Substitutions in an antibody Fv against a Spirochaetaceae HPr domain-containing protein

The target was an HPr domain-containing protein from Spirochaetaceae: MEKTSAIIHNEKGIHVRPSGLIFKAIMGYSGTIIVTKDGVDTEINDIISILTLGLGHNCQIEISVNGENEKEMIGILKGLFEKSYEFEEQ

The starting Fv, with heavy (HC) and light (LC) chains each numbered sequentially: VH: EVKLEESGAELVRPGASVTLSCAASGYYFYLYDMHWVKQPPVGGLEWIGTLYPLFGEAAYNQNFKGRATLTADKSSSTAYMELRSLTSEDSAVYYCTRISNGTSGRKYRRALDYWGQGTSVTVSS VL: DIQMTQSPSSLSASLGGKVTITCQSSQDIYNRIGWYQHKPGKGPRLLIHYASNLQPDIPSRFSGSGSGRDYSFSISNLEPEDTATYYCLQARILPLTFGAGTKLELK

Here is the predicted structure of the unmutated complex.
Amino acid sequence: MEKTSAIIHNEKGIHVRPSGLIFKAIMGYSGTIIVTKDGVDTEINDIISILTLGLGHNCQIEISVNGENEKEMIGILKGLFEKSYEFEEQ
Amino acid sequence: EVKLEESGAELVRPGASVTLSCAASGYYFYLYDMHWVKQPPVGGLEWIGTLYPLFGEAAYNQNFKGRATLTADKSSSTAYMELRSLTSEDSAVYYCTRISNGTSGRKYRRALDYWGQGTSVTVSS
Amino acid sequence: DIQMTQSPSSLSASLGGKVTITCQSSQDIYNRIGWYQHKPGKGPRLLIHYASNLQPDIPSRFSGSGSGRDYSFSISNLEPEDTATYYCLQARILPLTFGAGTKLELK
Repeated sequence: MEKTSAIIHNEKGIHVRPSGLIFKAIMGYSGTIIVTKDGVDTEINDIISILTLGLGHNCQIEISVNGENEKEMIGILKGLFEKSYEFEEQ
Repeated sequence: EVKLEESGAELVRPGASVTLSCAASGYYFYLYDMHWVKQPPVGGLEWIGTLYPLFGEAAYNQNFKGRATLTADKSSSTAYMELRSLTSEDSAVYYCTRISNGTSGRKYRRALDYWGQGTSVTVSS
Repeated sequence: DIQMTQSPSSLSASLGGKVTITCQSSQDIYNRIGWYQHKPGKGPRLLIHYASNLQPDIPSRFSGSGSGRDYSFSISNLEPEDTATYYCLQARILPLTFGAGTKLELK
């Protein structure tokens, strides 16, 4: 199991467009991905579970990944949650 | 240490194609957009396009759409630009460059923070 | 597309002096502007991002300011190594667009 923290840098937060990209990265992953926000754990596995996290600018989360290639997956997820989506939003 | 190492100079004939490479090291290659920039012998810099290597998604300057193709190989951390139907106006130095991304504790500010050394392409009959 | 109008196209200045280069965008770019130094045979070097933020290891004699459509870049206490071409770049909207550049020569 791998754990890391992430801070949402995107000024509009993790809305539908970033959520779609995050889902594209985890689609078909066999392991378990849990995001902890304000002490509440949510398993993410689709666009709705990601979008309903309600992640705004400067929000801090914990990500945990348990499964095959969990070190690579957690690095990808930290990057995608922290990424600016300003160009993708245009 | 972030490095972008570009392929060597190319001499090609009009109408041909060329593929330039940009080998990246010192960072998570697949998480940063890679941009390409043209410097003609006379004149300033022109943006060609961008590629997000994780998904292979690209966007192009209209001046190059249909003639340029941006790709990446994540396993080798290498970005590629194919430029087709070359003319003498394509003779230039071509740069790969990375756009900055947000990191822990820093406000995200998009800028082209690391550049390759450039690849010279000469199109001559 | 956003046009970037950079002036002047060239400058000649004395060691120890100060120069100012301007860029005007065709629409508001909300400080999404960077300033780059380019020397022959090398890739460009980022000096300033987000209009006024100095990159690590860049001397404080380089500075940037502005907002909206009007941005300025200055070099004080000019040194011989400052001989280069300088560019602004807007990073608000794709396609990314550069100013035409300013050649700086020191006498």

All structures and binding outcomes here were computed, with no measured affinities behind them.

Round 1 changed L to Y at HC position 54, where leucine rested against target I76 and L80. Predicted affinity rose, and this became the running best. The binder shifted, and the tyrosine met target G20, L21 and K24, hydrogen bonding to the G20 backbone. Its ring and hydroxyl probably suited this partly polar helix surface.

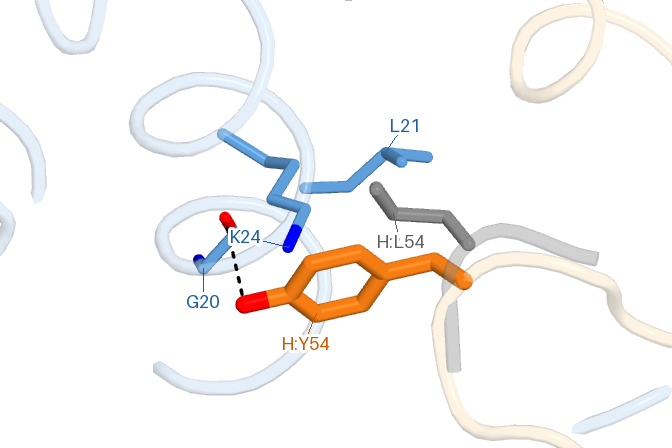
L to Y at HC position 54 beside target G20, L21 and K24, with the old side chain gray, the new one orange and target residues blue. Here and below, any dashes link polar atoms that lie close in one sampled model; some don't hold up in repeat predictions, and the text doesn't count them.

Round 2 combined Y to P at HC position 52 with I to N at LC position 93. The tyrosine had contacted target F87 and E88, while the isoleucine grazed F87 and Q90. The pair underperformed in silico. In a shifted pose, asparagine hydrogen bonded to target Q90, but proline found no steady partner. Neither substitution could be blamed alone.

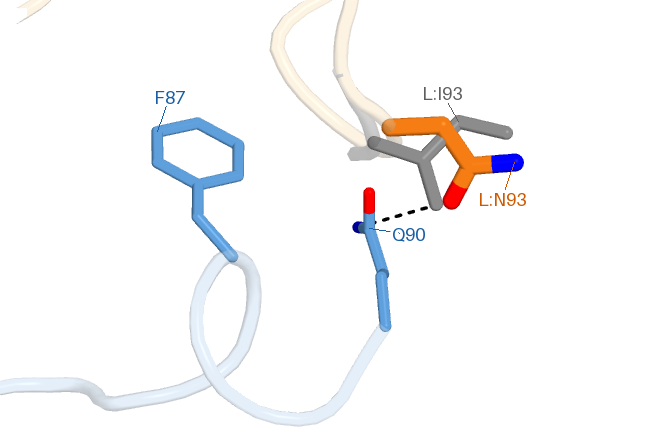
I to N at LC position 93, with target F87 and Q90.

Round 3 tried Y to K at HC position 28, whose ring lay against target A25 and I76. The predicted effect was negative. Lysine made no lasting contact and the binder moved, suggesting that this nonpolar patch preferred a ring to a flexible, charged chain.

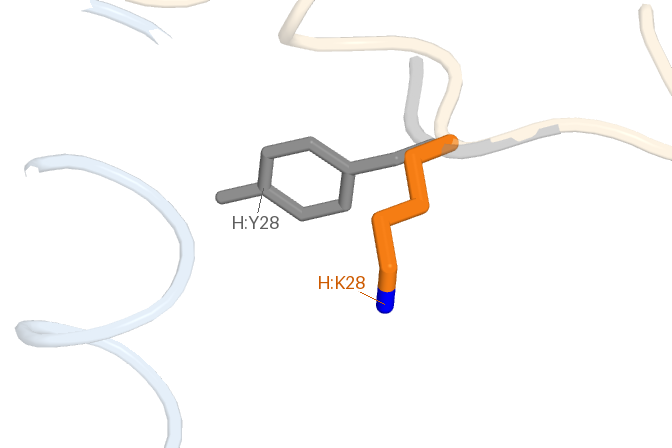
Y to K at HC position 28, with no target residue near enough to draw.

Round 4 changed Y to D at HC position 52, beside target F87 and E88. The variant was predicted to bind far worse. It could not be placed reliably, so repulsion from target E88 remained only a possible explanation.

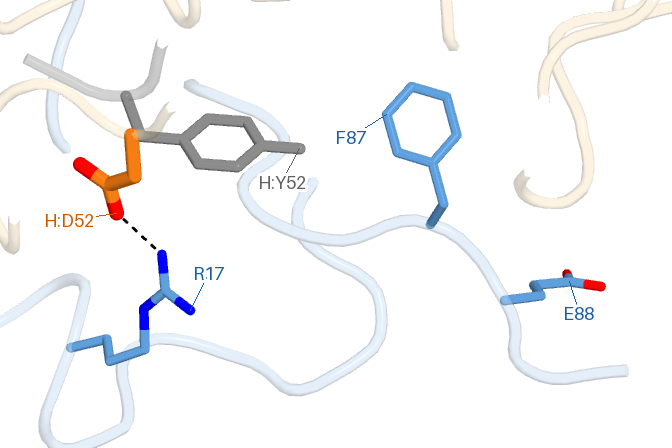
Y to D at HC position 52, with target R17, F87 and E88.

Round 5 tested A to L at LC position 91, which only brushed target F87. Predicted affinity was essentially unchanged, and the running best stood. Leucine also just skimmed that ring, so its extra bulk apparently added little.

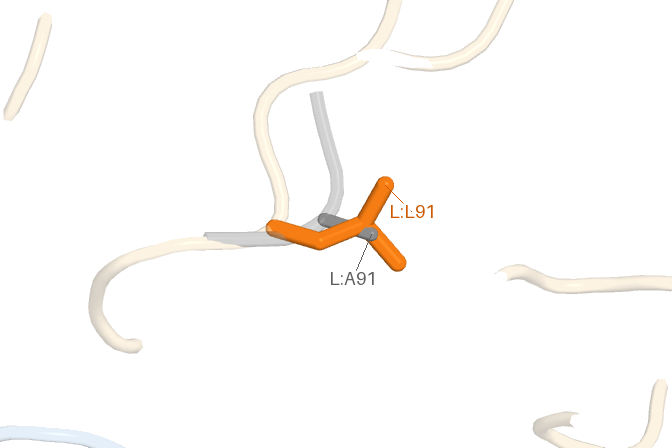
A to L at LC position 91, with no target residue near enough to draw.

Round 6 paired Y to W at HC position 54 with G to E at HC position 105. The tyrosine had engaged target G20, L21 and K24, and the glycine backbone had hydrogen bonded to target H9. Predicted affinity fell. The pose changed, with tryptophan against target A25 and I76 and glutamate lacking a stable contact. Either substitution could have been responsible.

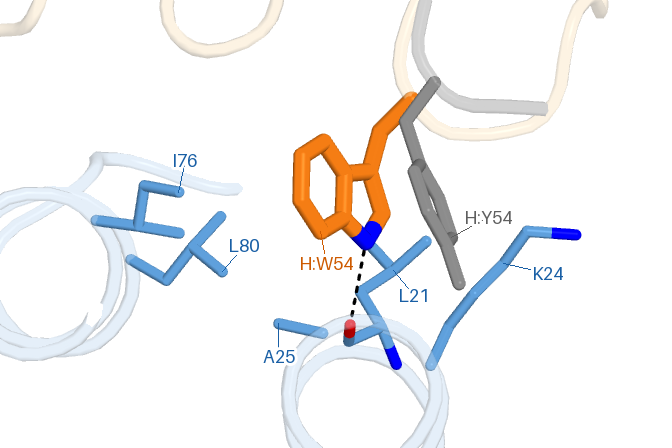
Y to W at HC position 54, with target L21, K24, A25, I76 and L80.

Round 7 joined R to Y at HC position 109 with I to F at LC position 93. The arginine had no steady target partner, and the isoleucine grazed target F87 and Q90. The pair outperformed the running best in silico, and both were kept. The tyrosine remained unengaged and phenylalanine only brushed target E88 and Q90, but HC R106 gained contacts with target I7 and Q60. The benefit may have been indirect, and could not be assigned to either substitution.

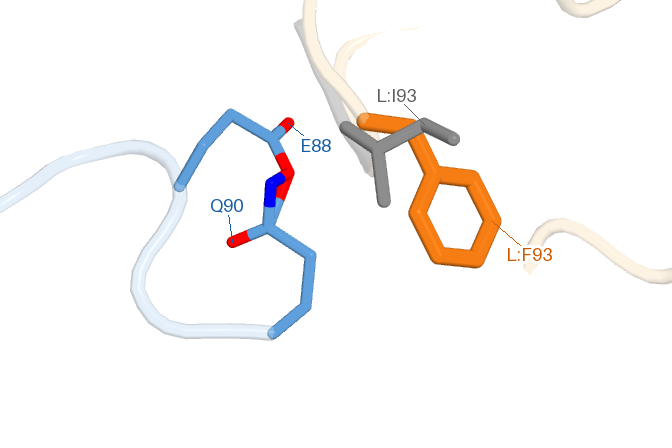
I to F at LC position 93, with target E88 and Q90.

Round 8 changed R to S at HC position 110, which hydrogen bonded to target S84 and leaned on F87. The predicted effect was strongly negative, and no dependable pose emerged. Serine was probably too short to preserve those contacts.

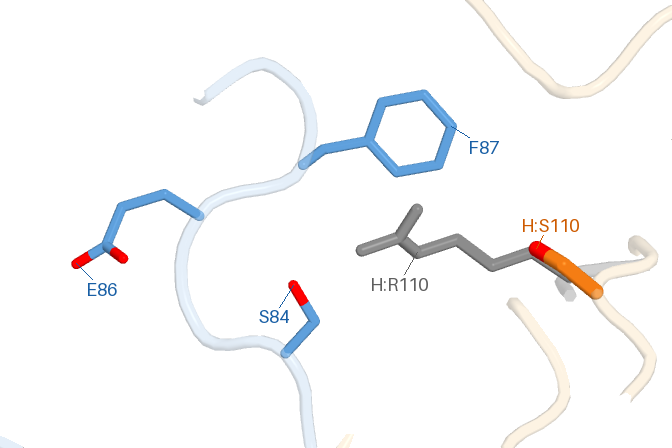
R to S at HC position 110, with target S84, E86 and F87.

Round 9 tried Y to N at HC position 52, where the ring now only skimmed target Y85 and F87. This was predicted to bind better and was carried forward. Asparagine lightly touched target K83 and F87, while F87 traded HC I99 and LC L96 for HC T50 and A59. A smaller, neutral residue may have allowed this without aspartate's charge or proline's rigidity.

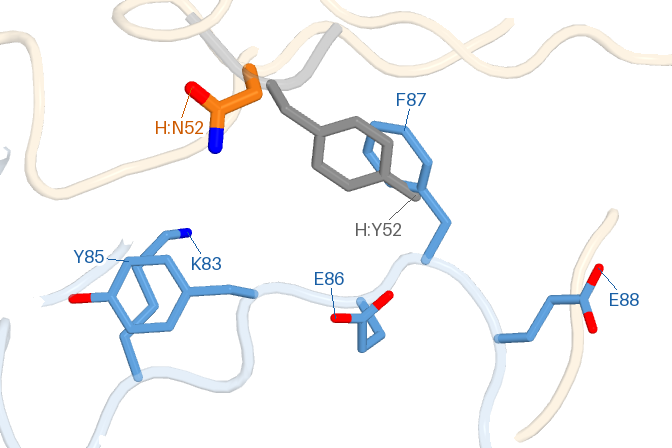
Y to N at HC position 52, with target K83, Y85, E86, F87 and E88.

Round 10 tested G to F at HC position 105, in marginal contact with target I7. Predicted affinity fell sharply, leaving the pose uncertain. The loop may have needed glycine's small size or backbone freedom.

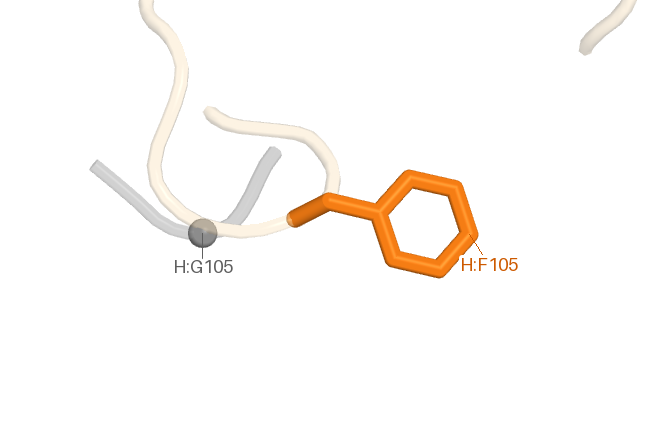
G to F at HC position 105, with no target residue near enough to draw.

Round 11 changed L to I at LC position 94, which sat against target F87. The predicted effect was positive, giving a new running best. Isoleucine kept that contact, reached target E89 and formed a backbone-to-backbone hydrogen bond with E88. Nearby, LC R92 gained a salt bridge to target E88. Branching close to the backbone favors extended conformations, which may have aligned this loop with the target's tail.

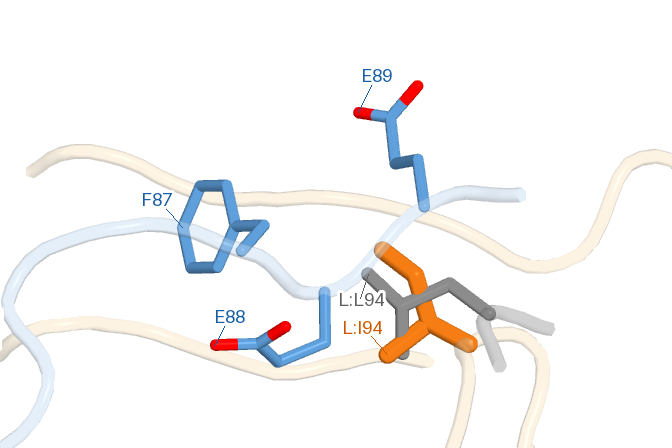
L to I at LC position 94, with target F87, E88 and E89.

Round 12 introduced G to D at HC position 102, which grazed target E82. This was expected to hurt binding greatly. Aspartate found no steady partner, and the binder shifted, losing contacts made by HC Y28, Y30 and T50. Repulsion from target E82 or lost loop flexibility could have explained it.

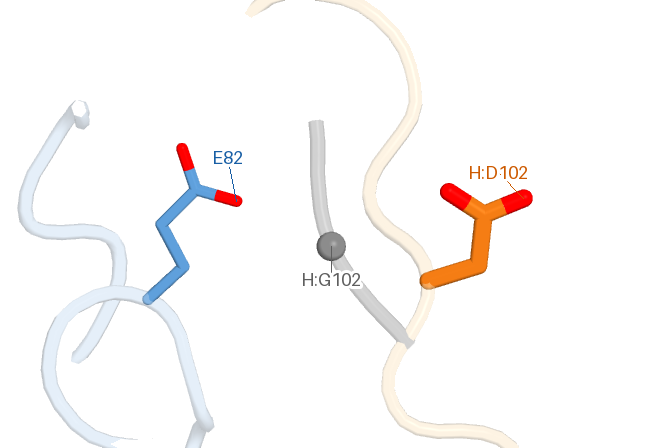
G to D at HC position 102, with target E82.

Round 13 tried F to Y at LC position 93, which rested on target Q90. The predicted effect was neutral, so phenylalanine stayed. Tyrosine made the same contact, its hydroxyl apparently contributing little.

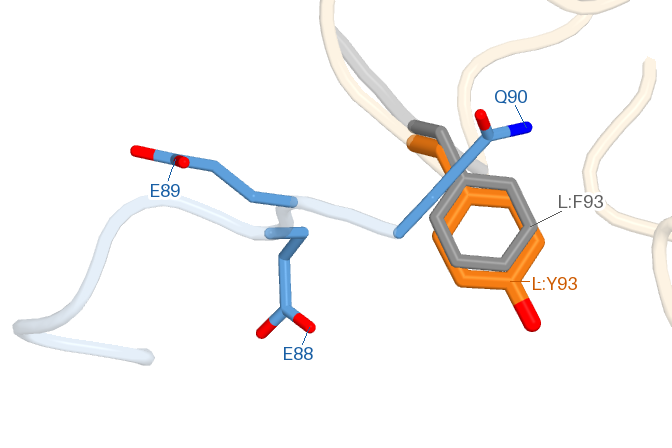
F to Y at LC position 93, with target E88, E89 and Q90.

Round 14 changed I to D at LC position 94, which touched target F87 and E89 and bonded to the E88 backbone. The variant underperformed badly in silico and had no trustworthy pose. A carboxylate was probably ill suited to an aromatic ring followed by two glutamates.

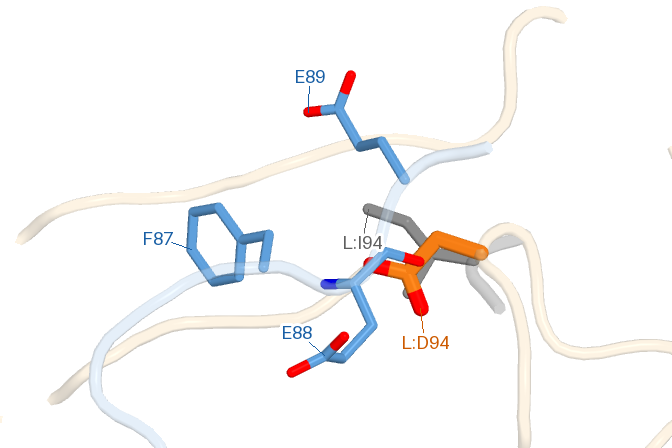
I to D at LC position 94, with target F87, E88 and E89.

Round 15 tested R to Y at LC position 92, the salt-bridge partner of target E88. Predicted affinity fell steeply. Tyrosine held no steady contact, suggesting that positive charge mattered here.

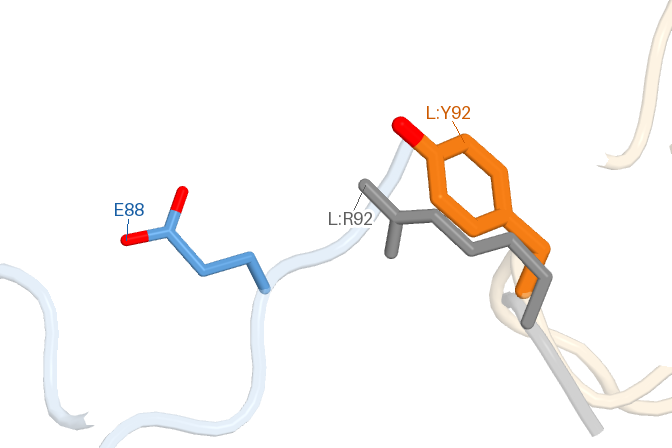
R to Y at LC position 92, with target E88.

Round 16 made the reversion Y to L at HC position 54, where the ring lay on target L21 and K24. It was predicted to bind far worse. Leucine touched both residues too, so the local contacts did not explain the drop. Losses elsewhere, including the hydrogen bond from HC T103 to target E82, may have contributed.

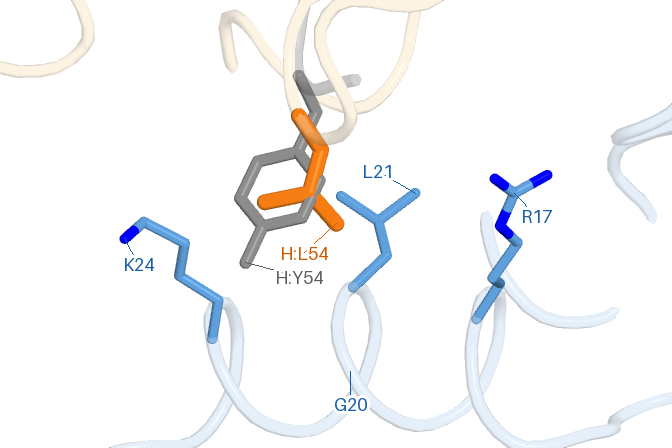
Y to L at HC position 54, with target R17, G20, L21 and K24.

Round 17 tried Y to K at HC position 54, again replacing the ring on target L21 and K24. A large negative effect was predicted, with no reliable placement. Lysine offered no flat surface and may have been repelled by target K24.

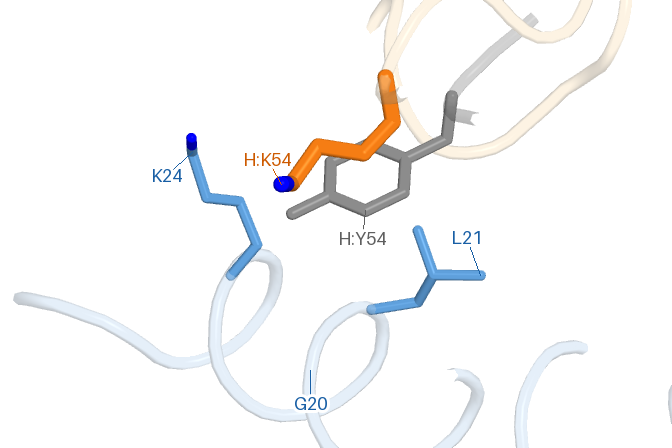
Y to K at HC position 54, with target G20, L21 and K24.

Round 18 changed I to P at LC position 94, which engaged target F87, E89 and the E88 backbone. This was expected to hurt binding severely. Proline only brushed target F87. It has no backbone NH and restricts loop shape, either of which could have cost the hydrogen bond.

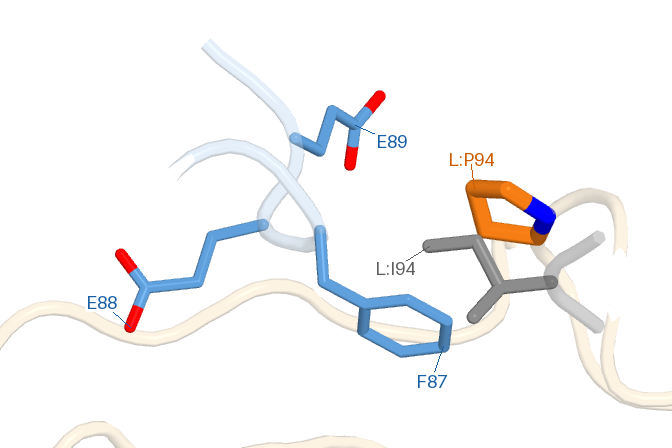
I to P at LC position 94, with target F87, E88 and E89.

The overall best came from round 11 and was predicted to bind far better than the start. It carried HC N52, Y54 and Y109 with LC F93 and I94: VH: EVKLEESGAELVRPGASVTLSCAASGYYFYLYDMHWVKQPPVGGLEWIGTLNPYFGEAAYNQNFKGRATLTADKSSSTAYMELRSLTSEDSAVYYCTRISNGTSGRKYYRALDYWGQGTSVTVSS VL: DIQMTQSPSSLSASLGGKVTITCQSSQDIYNRIGWYQHKPGKGPRLLIHYASNLQPDIPSRFSGSGSGRDYSFSISNLEPEDTATYYCLQARFIPLTFGAGTKLELK

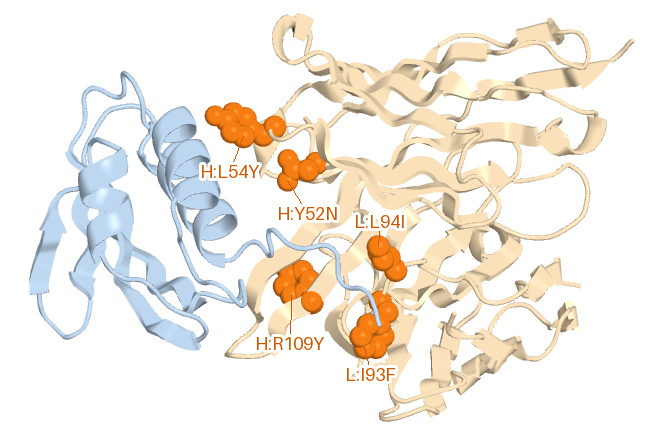
The final complex, with the target pale blue, the binder pale orange and side chains differing from the start as orange spheres.

The predictions favored a binder that held both the target's helices and its acidic tail. On the helices, they favored tyrosine at HC 54 against target L21 and K24, and at HC 28 against target A25 and I76. Along the tail, they favored arginine at LC 92 and HC 110 near target E88, and nonpolar, branched isoleucine at LC 94 against target F87, with its backbone free to hydrogen bond. Small, neutral asparagine suited HC 52, while LC 93 accepted phenylalanine or tyrosine alike.

The predictions argued against aspartate near the target's glutamates (HC 52, HC 102 and LC 94), lysine in place of either of those tyrosines, leucine at HC 54 and proline at LC 94. They also favored keeping glycine at HC 102 and 105, even though both made little direct contact.